Engineer: The target is a DUF5678 domain-containing protein from a candidate division TA06 bacterium, possibly just one domain of it.

Its sequence is: MAKPTTTKIPGALLDELTAASIDDPKWLAENYSALVRRYPDQFVAVFNKKVVGSHRDISELMRLVDRRLPRVSKLVSTEYLTSKKATVIL

The starting design, a 76-residue minibinder, is: SLYDILLANKAIIKIGDKWFDVNLIEPPKSEGSNLYKFRVKIFEKKQKVAHPEFIIEAVDADEAAKIALEKYRALQ

Structure prediction before any mutation:
């Protein structure tokens, strides 16, 4: 009997990470105005449609995220929340 | 692995003093292409205004971040 192929991530966790990767950027865009009101002039990190950290300094935010979500910290969706000057998309 | 695939499609990458939030938005359009379409946000350590954002075609998130950085520097 062949052994099951080993993966690093169980199926249920992989499904959750996949959904977050697709849904969290959409959730951020849909909720941007509300988030700016709560976290003005701050970076936020989002995972599973929840703010998991905020900070004015991106390096400090990522340190916080690494502590709170050590296994998936690089998969969070991040944004800078401001009502100032529009983002240029090229 | 599937985890490696996820990291290729969505990544937070640091290059020098800048941070890059890279999100895959489209896979290659043709069977022979290995170019994916990414959305790249470029963060300064401390922002004062809205960050720039680029649509980049690249083979992976690391290349997308590097290309976005080059485009950003050209606008300076």
């Amino acid at each position: 009997m062949a052994k099951p192929t080993t993966t690093k991530i169980p199926g249920a966790l992989l499904d959750e990470l996949t959904a977050a990767s697709i849904d969290d950027p959409k959730w951020l865009a849909e909720n941007y105005s509300a988030l700016v009101r709560r976290y003005p002039d701050q970076f936020v990190a989002v995972f599973n449609k929840k703010v998991v950290g905020s900070h004015r300094d991106i390096s400090e935010l990522m340190r916080l995220v690494d502590r709170r979500l050590p296994r998936v910290s690089k998969l969070v969706s991040t944004e800078y929340l401001t009502s100032k000057k529009a983002t240029v998309i090229l | 692995s599937l985890y490696d695939i996820l990291l290729a499609n969505k990544a937070i990458i640091k290059i020098g003093d800048k941070w890059f939030d890279v999100n895959l938005i489209e896979p290659p359009k043709s069977e022979g292409s290995n170019l994916y379409k990414f959305r790249v946000k470029i963060f300064e350590k401390k922002q004062k205004v809205a960050h720039p954002e680029f649509i980049i075609e690249a083979v992976d998130a690391d290349e997308a971040a590097k290309i976005a950085l080059e485009k950003y520097r050209a606008l300076q």

Where does it sit?

Analyst: The modelled site spans helical patches around target Leu14, Ile58 and Leu75, and a strand running from Ser77 to Tyr80. All structures and binding effects here are computed, not measured, and may be mistaken. Each step starts from the best design so far and is compared with it.

Engineer: True or false: the binder's p.Ile12Leu variant is predicted to bind less tightly than the starting design.

Analyst: True, so Ile12 stays. In the binder's first strand, it packs against target Met62 and Lys74, while leucine keeps only Met62. Both are hydrophobic, so the difference probably lies in shape.

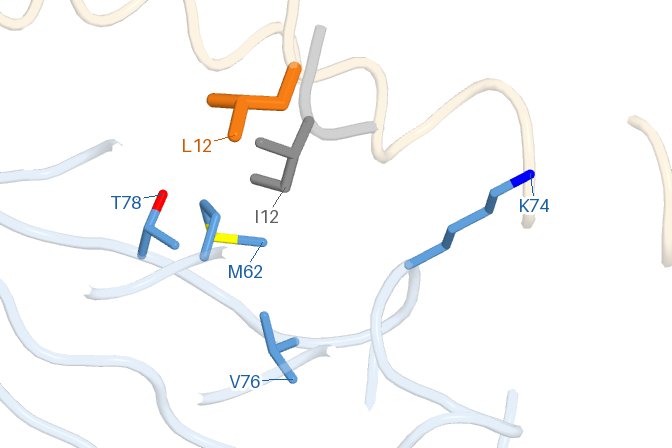
Binder change p.Ile12Leu near target Met62 and Lys74, with the old side chain gray, the new one orange and target residues blue. These views use one predicted model apiece and draw its polar contacts as dashes; the text follows the consensus of the predictions, so the two can differ.

Engineer: Does p.Leu2Phe, in the first helix, hurt predicted binding?

Analyst: No, it is essentially unchanged, and Leu2 stays. Phenylalanine gives up the contact with target Leu14, while binder Lys45 gains a salt bridge to target Asp57. Either the lost contact matters little or the gain offsets it.

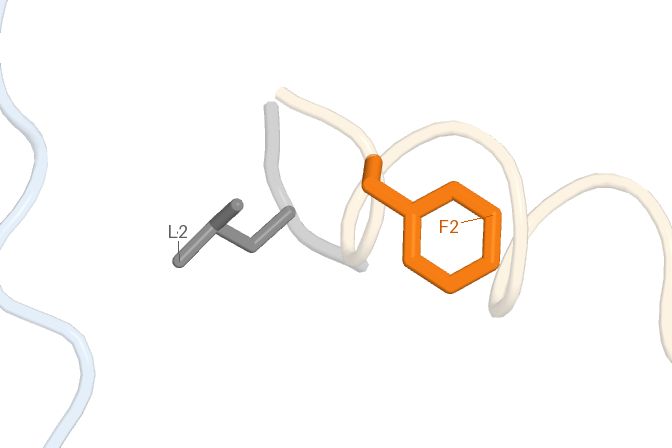
The p.Leu2Phe change, with the old binder laid onto the new pose and no target residue near enough to draw.

Engineer: Does p.Asn23Glu, in the second strand, weaken or strengthen binding?

Analyst: Neither; predicted binding is steady, so it isn't kept. Asparagine only grazes target Pro25, and the longer glutamate rests against it, but proline offers its charge no partner.

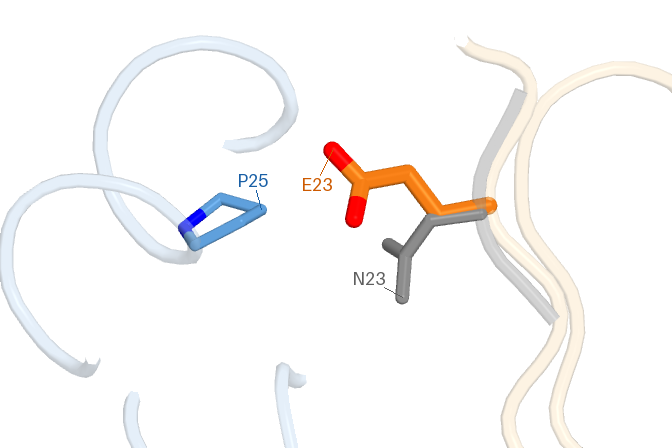
The p.Asn23Glu change beside target Pro25.

Engineer: Does p.Glu53Gln reduce binding?

Analyst: No, predicted binding holds, and Glu53 remains. This loop residue loses its backbone hydrogen bond to target Leu90, and binder His51 lets go of target Glu79. Those contacts appear dispensable.

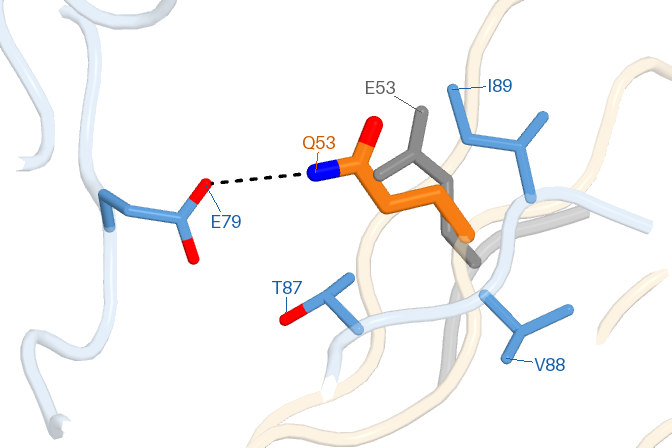
The p.Glu53Gln change near target Glu79 and Val88.

Engineer: True or false: the p.Leu6Val variant binds less tightly than the best design so far.

Analyst: False; predicted binding is roughly equal, and Leu6 stays. From the first helix, leucine lies against target Leu14, Leu17 and Thr18, which the shorter valine doesn't hold. The salt bridge from binder Lys45 to target Asp57 appears again and may compensate.

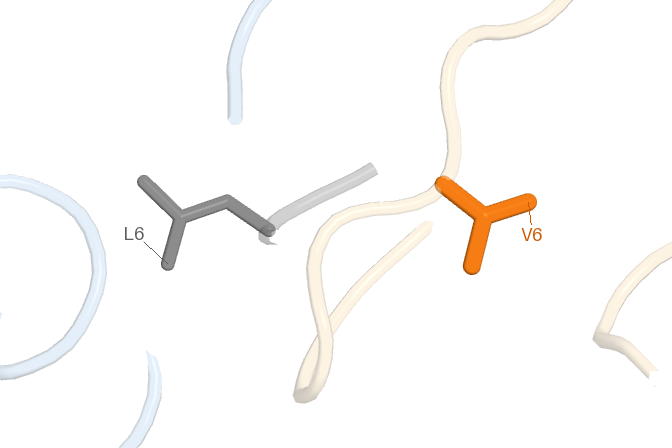
The p.Leu6Val change, with the old binder laid onto the new pose and no target residue within drawing range.

Engineer: Does its neighbour p.Ile5Lys hurt binding?

Analyst: No, it is predicted to help, and it is carried forward. Neither residue makes a lasting contact with the target, so the interface doesn't explain the gain. Lysine may simply suit an exposed helix position better.

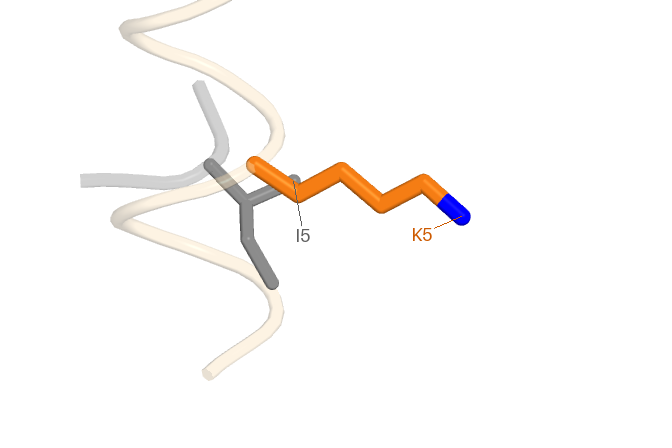
The p.Ile5Lys change, with no target residue near enough to draw.

Engineer: Does p.Lys45Glu weaken or strengthen binding?

Analyst: Neither, in the prediction, so Lys45 stays. In its loop, lysine lies against target Asp57 and forms a backbone hydrogen bond with Ile58. Glutamate trades those for a hydrogen bond to target Ser59, which may balance bringing a negative charge close to Asp57.

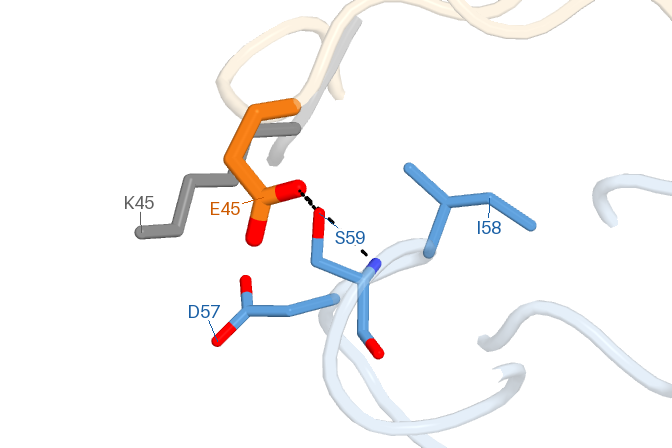
The p.Lys45Glu change beside target Asp57, Ile58 and Ser59.

Engineer: Do p.Ala11Asn and p.Phe43Leu together reduce binding?

Analyst: Yes, the pair is predicted to reduce it and is dropped. Alanine only brushes target Lys74, whereas Asn11 hydrogen-bonds to the backbone of Lys74 and Leu75. In the binder's third strand, Phe43 fits against the target's own Phe43, Ile58, Thr78 and Glu79; leucine retains just Ile58 and Thr78, and the pose shifts. Losing the ring is a plausible cause, but the changes can't be separated.

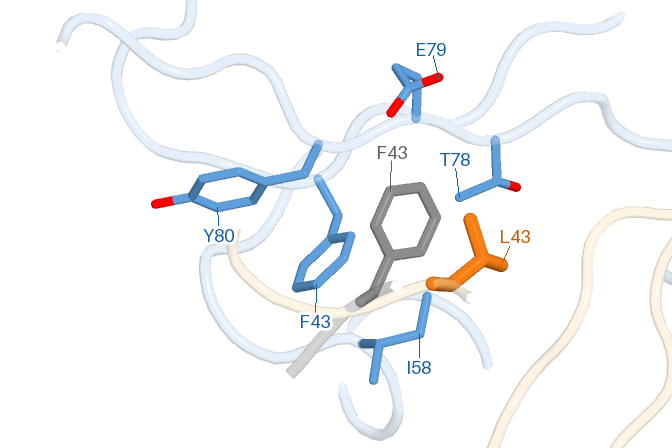
The p.Phe43Leu change among target Phe43, Ile58, Thr78 and Glu79.

Engineer: True or false: the p.Ala50Tyr variant binds less tightly.

Analyst: False; it is predicted to bind about as well, and Ala50 remains. Either loop residue touches target Ala86, so the ring adds no new partner. Binder His51 again releases target Glu79 at no apparent cost.

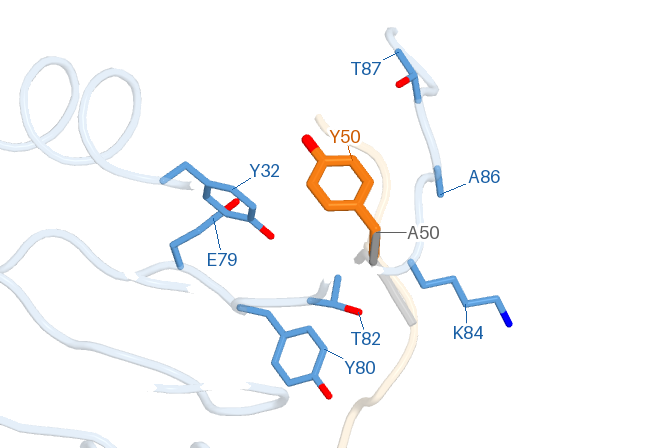
The p.Ala50Tyr change near target Ala86 and Thr87.

Engineer: Does p.Asn9Leu hurt binding?

Analyst: No, it helps predicted binding and joins Lys5 in the best design so far. Neither residue steadily touches the target at this stage, so contacts don't account for it. Leucine favors helices more than asparagine does and might stabilize the first helix.

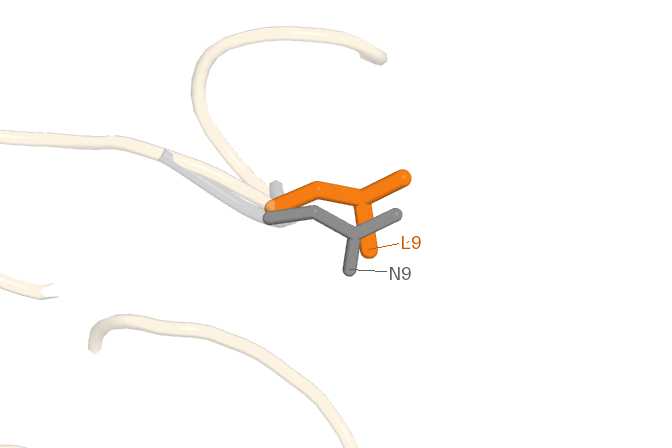
The p.Asn9Leu change, with no target residue close enough to show.

Engineer: Do p.Phe43Ile and p.Lys45Ile together weaken or strengthen binding?

Analyst: They greatly weaken predicted binding, so neither is kept. Binder Ile43 still meets target Phe43 and Ile58 but loses Thr78 and Glu79, and Ile45 only skims Asp57, where lysine rested. The pose shifts, and binder Lys41 stops packing against target Glu79. Either change, or both, could be responsible.

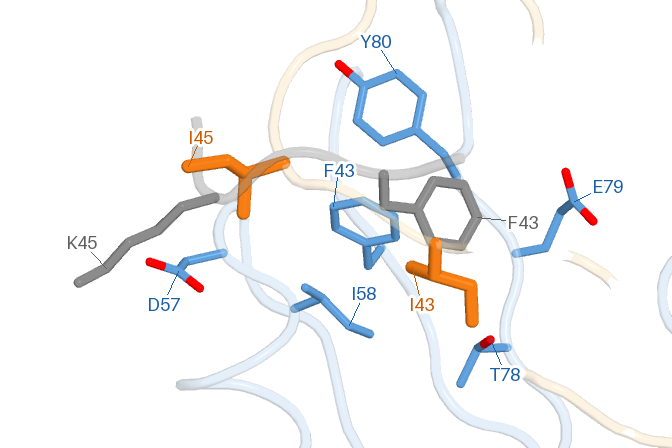
The p.Phe43Ile and p.Lys45Ile changes near target Phe43, Asp57, Ile58 and Thr78.

Engineer: Does p.Lys10Leu, in the first strand, reduce binding?

Analyst: Yes, the predicted drop is large, and Lys10 stays. Lysine lies along target Ser21 and Leu75 and hydrogen-bonds to Ser77, while leucine keeps only Ser21. The position seems to need both reach and a polar tip.

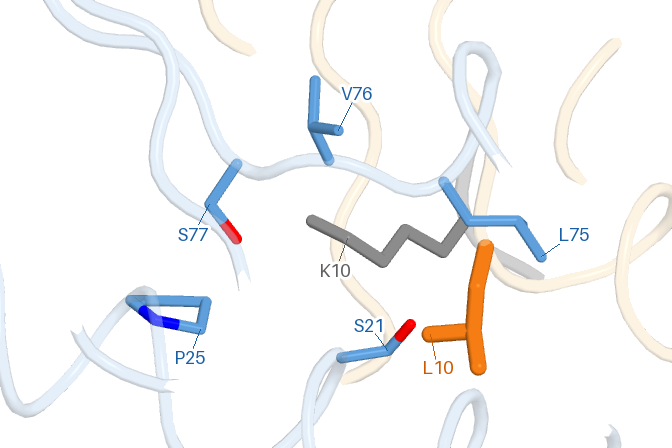
The p.Lys10Leu change among target Ser21, Leu75 and Ser77.

Engineer: True or false: the p.Asp21Phe variant binds less tightly.

Analyst: True, far less tightly in the prediction, so it is discarded. From the second strand, aspartate hydrogen-bonds to the backbone and side chain of target Thr78. Phenylalanine packs against Ile58 and Thr78 but can't supply those bonds, and binder Lys41 loses its bond to Thr78 too. The ring probably crowds a polar network.

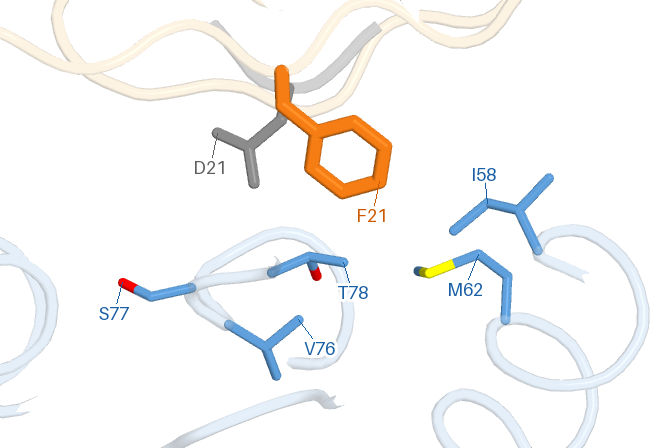
The p.Asp21Phe change beside target Ile58 and Thr78.

Engineer: Does p.Tyr3Trp hurt binding?

Analyst: Yes, predicted binding suffers, and Tyr3 stays. This first-helix tyrosine hydrogen-bonds to the backbone of target Arg71 and leans on Leu75. Tryptophan merely rests on Arg71, suggesting that the larger ring, with no hydroxyl, fits less well.

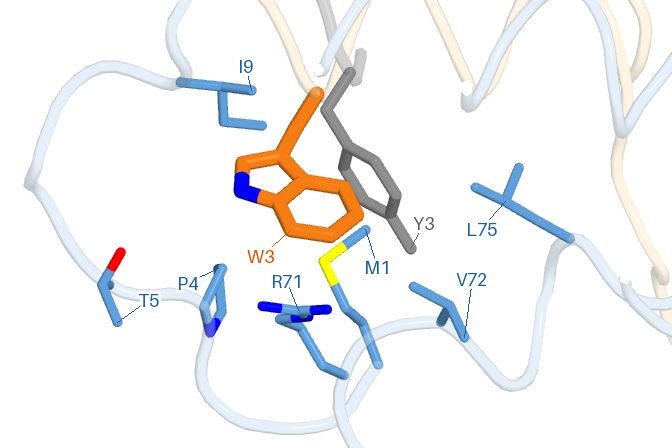
The p.Tyr3Trp change near target Arg71 and Leu75.

Engineer: Do p.Ile12Gln and p.His51Glu together weaken or strengthen binding?

Analyst: They strengthen predicted binding, and both are carried forward. Gln12 keeps isoleucine's packing against target Met62, Lys74 and Thr78 and its backbone bond to Lys74, adding hydrogen bonds to the Val76 backbone and to Thr78. Glu51 abandons histidine's contacts with target Glu79 and only grazes Lys85. The pose shifts, bringing binder Leu9 onto target Leu17. Glutamine's amide looks well suited to the target strand, but neither change can take the credit alone.

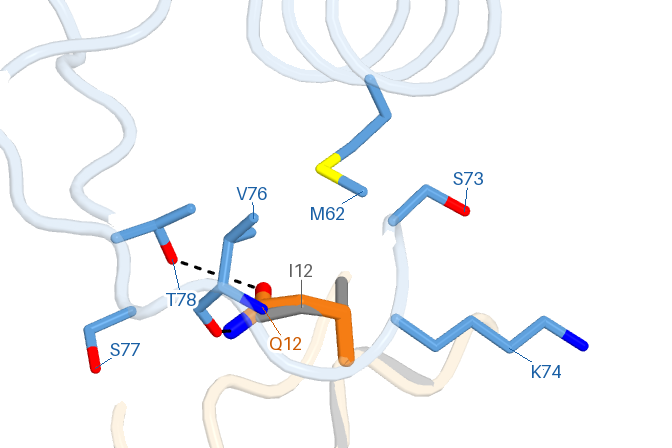
The p.Ile12Gln change near target Met62, Lys74, Val76 and Thr78, with the old binder laid onto the new pose.

Engineer: Does p.Gln12Tyr reduce binding?

Analyst: Yes, sharply in the prediction, so Gln12 stays. Tyrosine reaches target Ile58 but loses the hydrogen bonds to Val76 and Thr78, and the pose moves. Taken with the leucine result, this suggests a spot that is particular about shape, where a slim, polar side chain fits better than a ring.

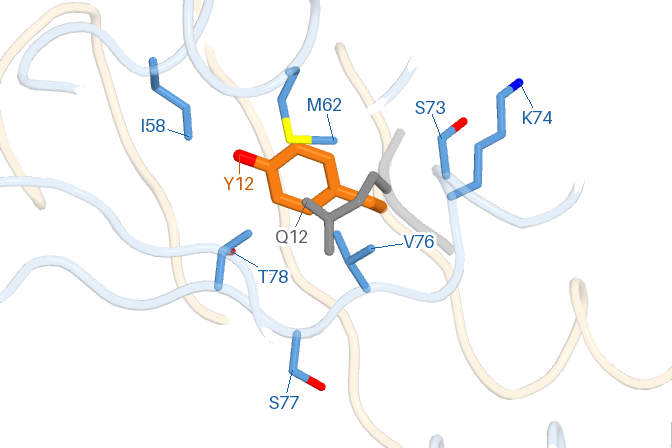
The p.Gln12Tyr change among target Ile58, Met62, Val76 and Thr78.

Engineer: True or false: the p.Lys41Tyr variant binds less tightly.

Analyst: True, as predicted, and Lys41 is retained. From the third strand, lysine hydrogen-bonds to the backbone of target Thr78 and forms a salt bridge with Glu79. Tyrosine hardly reaches either, and losing the positive charge beside that acid is a likely cause.

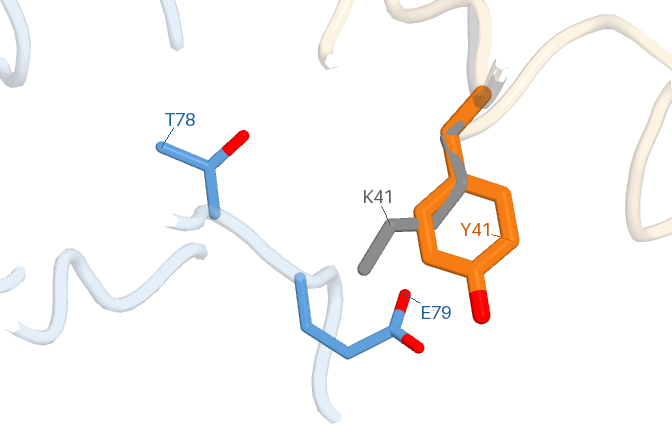
The p.Lys41Tyr change beside target Thr78 and Glu79.

Engineer: Do p.Asn23Trp and p.Lys45Ile together hurt binding?

Analyst: Yes, predicted binding is far worse, and both are dropped. Beforehand, Asn23 rests on target Pro25 and Lys45 forms a backbone bond with target Ile58. The variant has no reliable placement on the target, so contacts can't explain the loss. Ile45 appears in the other badly scoring pair at this position too, but never alone.

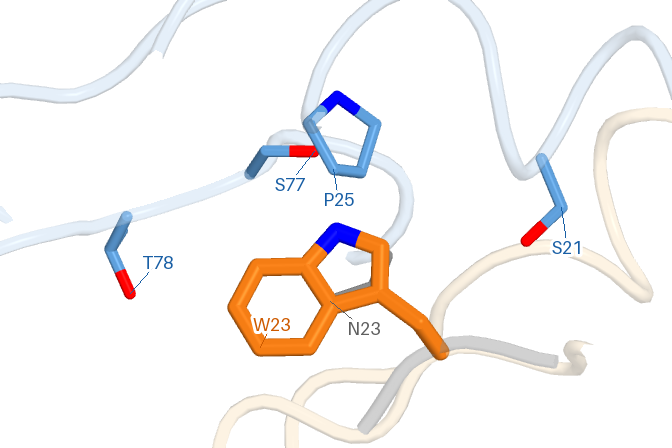
The p.Asn23Trp change near target Ser21 and Pro25, with the variant laid onto the earlier design's pose.

Engineer: Which design comes out best overall?

Analyst: The one carrying p.Ile5Lys, p.Asn9Leu, p.Ile12Gln and p.His51Glu. It is predicted to bind far better than the start, with a confidently modelled interface.

Its sequence is: SLYDKLLALKAQIKIGDKWFDVNLIEPPKSEGSNLYKFRVKIFEKKQKVAEPEFIIEAVDADEAAKIALEKYRALQ

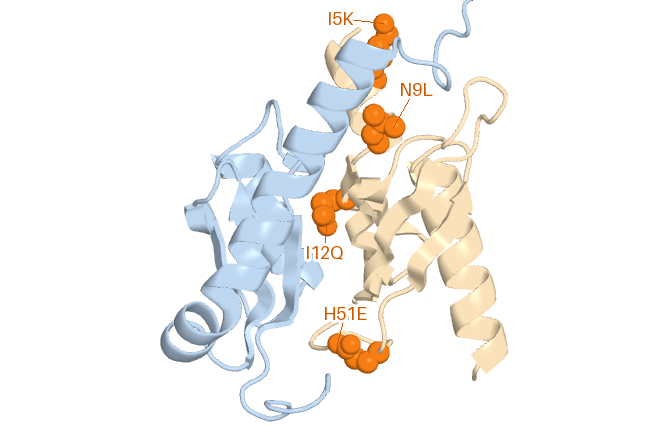
The final complex, with the target pale blue, the binder pale orange and side chains that differ from the start as orange spheres.

Engineer: What does this target want from a binder?

Analyst: The predictions favor polar partners along the target's Val76 to Glu79 stretch: binder Lys10 reaching Ser77, Gln12 bonding to Val76 and Thr78, Asp21 meeting the Thr78 backbone, and Lys41 pairing with Glu79. Hydrophobic packing surrounds these. Binder Trp19 covers target Ile58 and Met62, binder Phe43 meets target Phe43 and Ile58, and binder Tyr3, Leu6, Leu7 and Leu9 cover the patch around target Leu17 and Leu75. Trp19 and Leu7 are never varied, and the case for Phe43 rests on paired changes.

The predictions argue against the aromatic replacements at binder positions 12, 21 and 41, leucine at 10 or 12, and tryptophan at 3, with isoleucine at 45 under suspicion. Positions 2, 6, 50 and 53 tolerate the changes tried. Above all, the predictions favor preserving the hydrogen bonds and salt bridge to the target strand over trading them for hydrophobic bulk.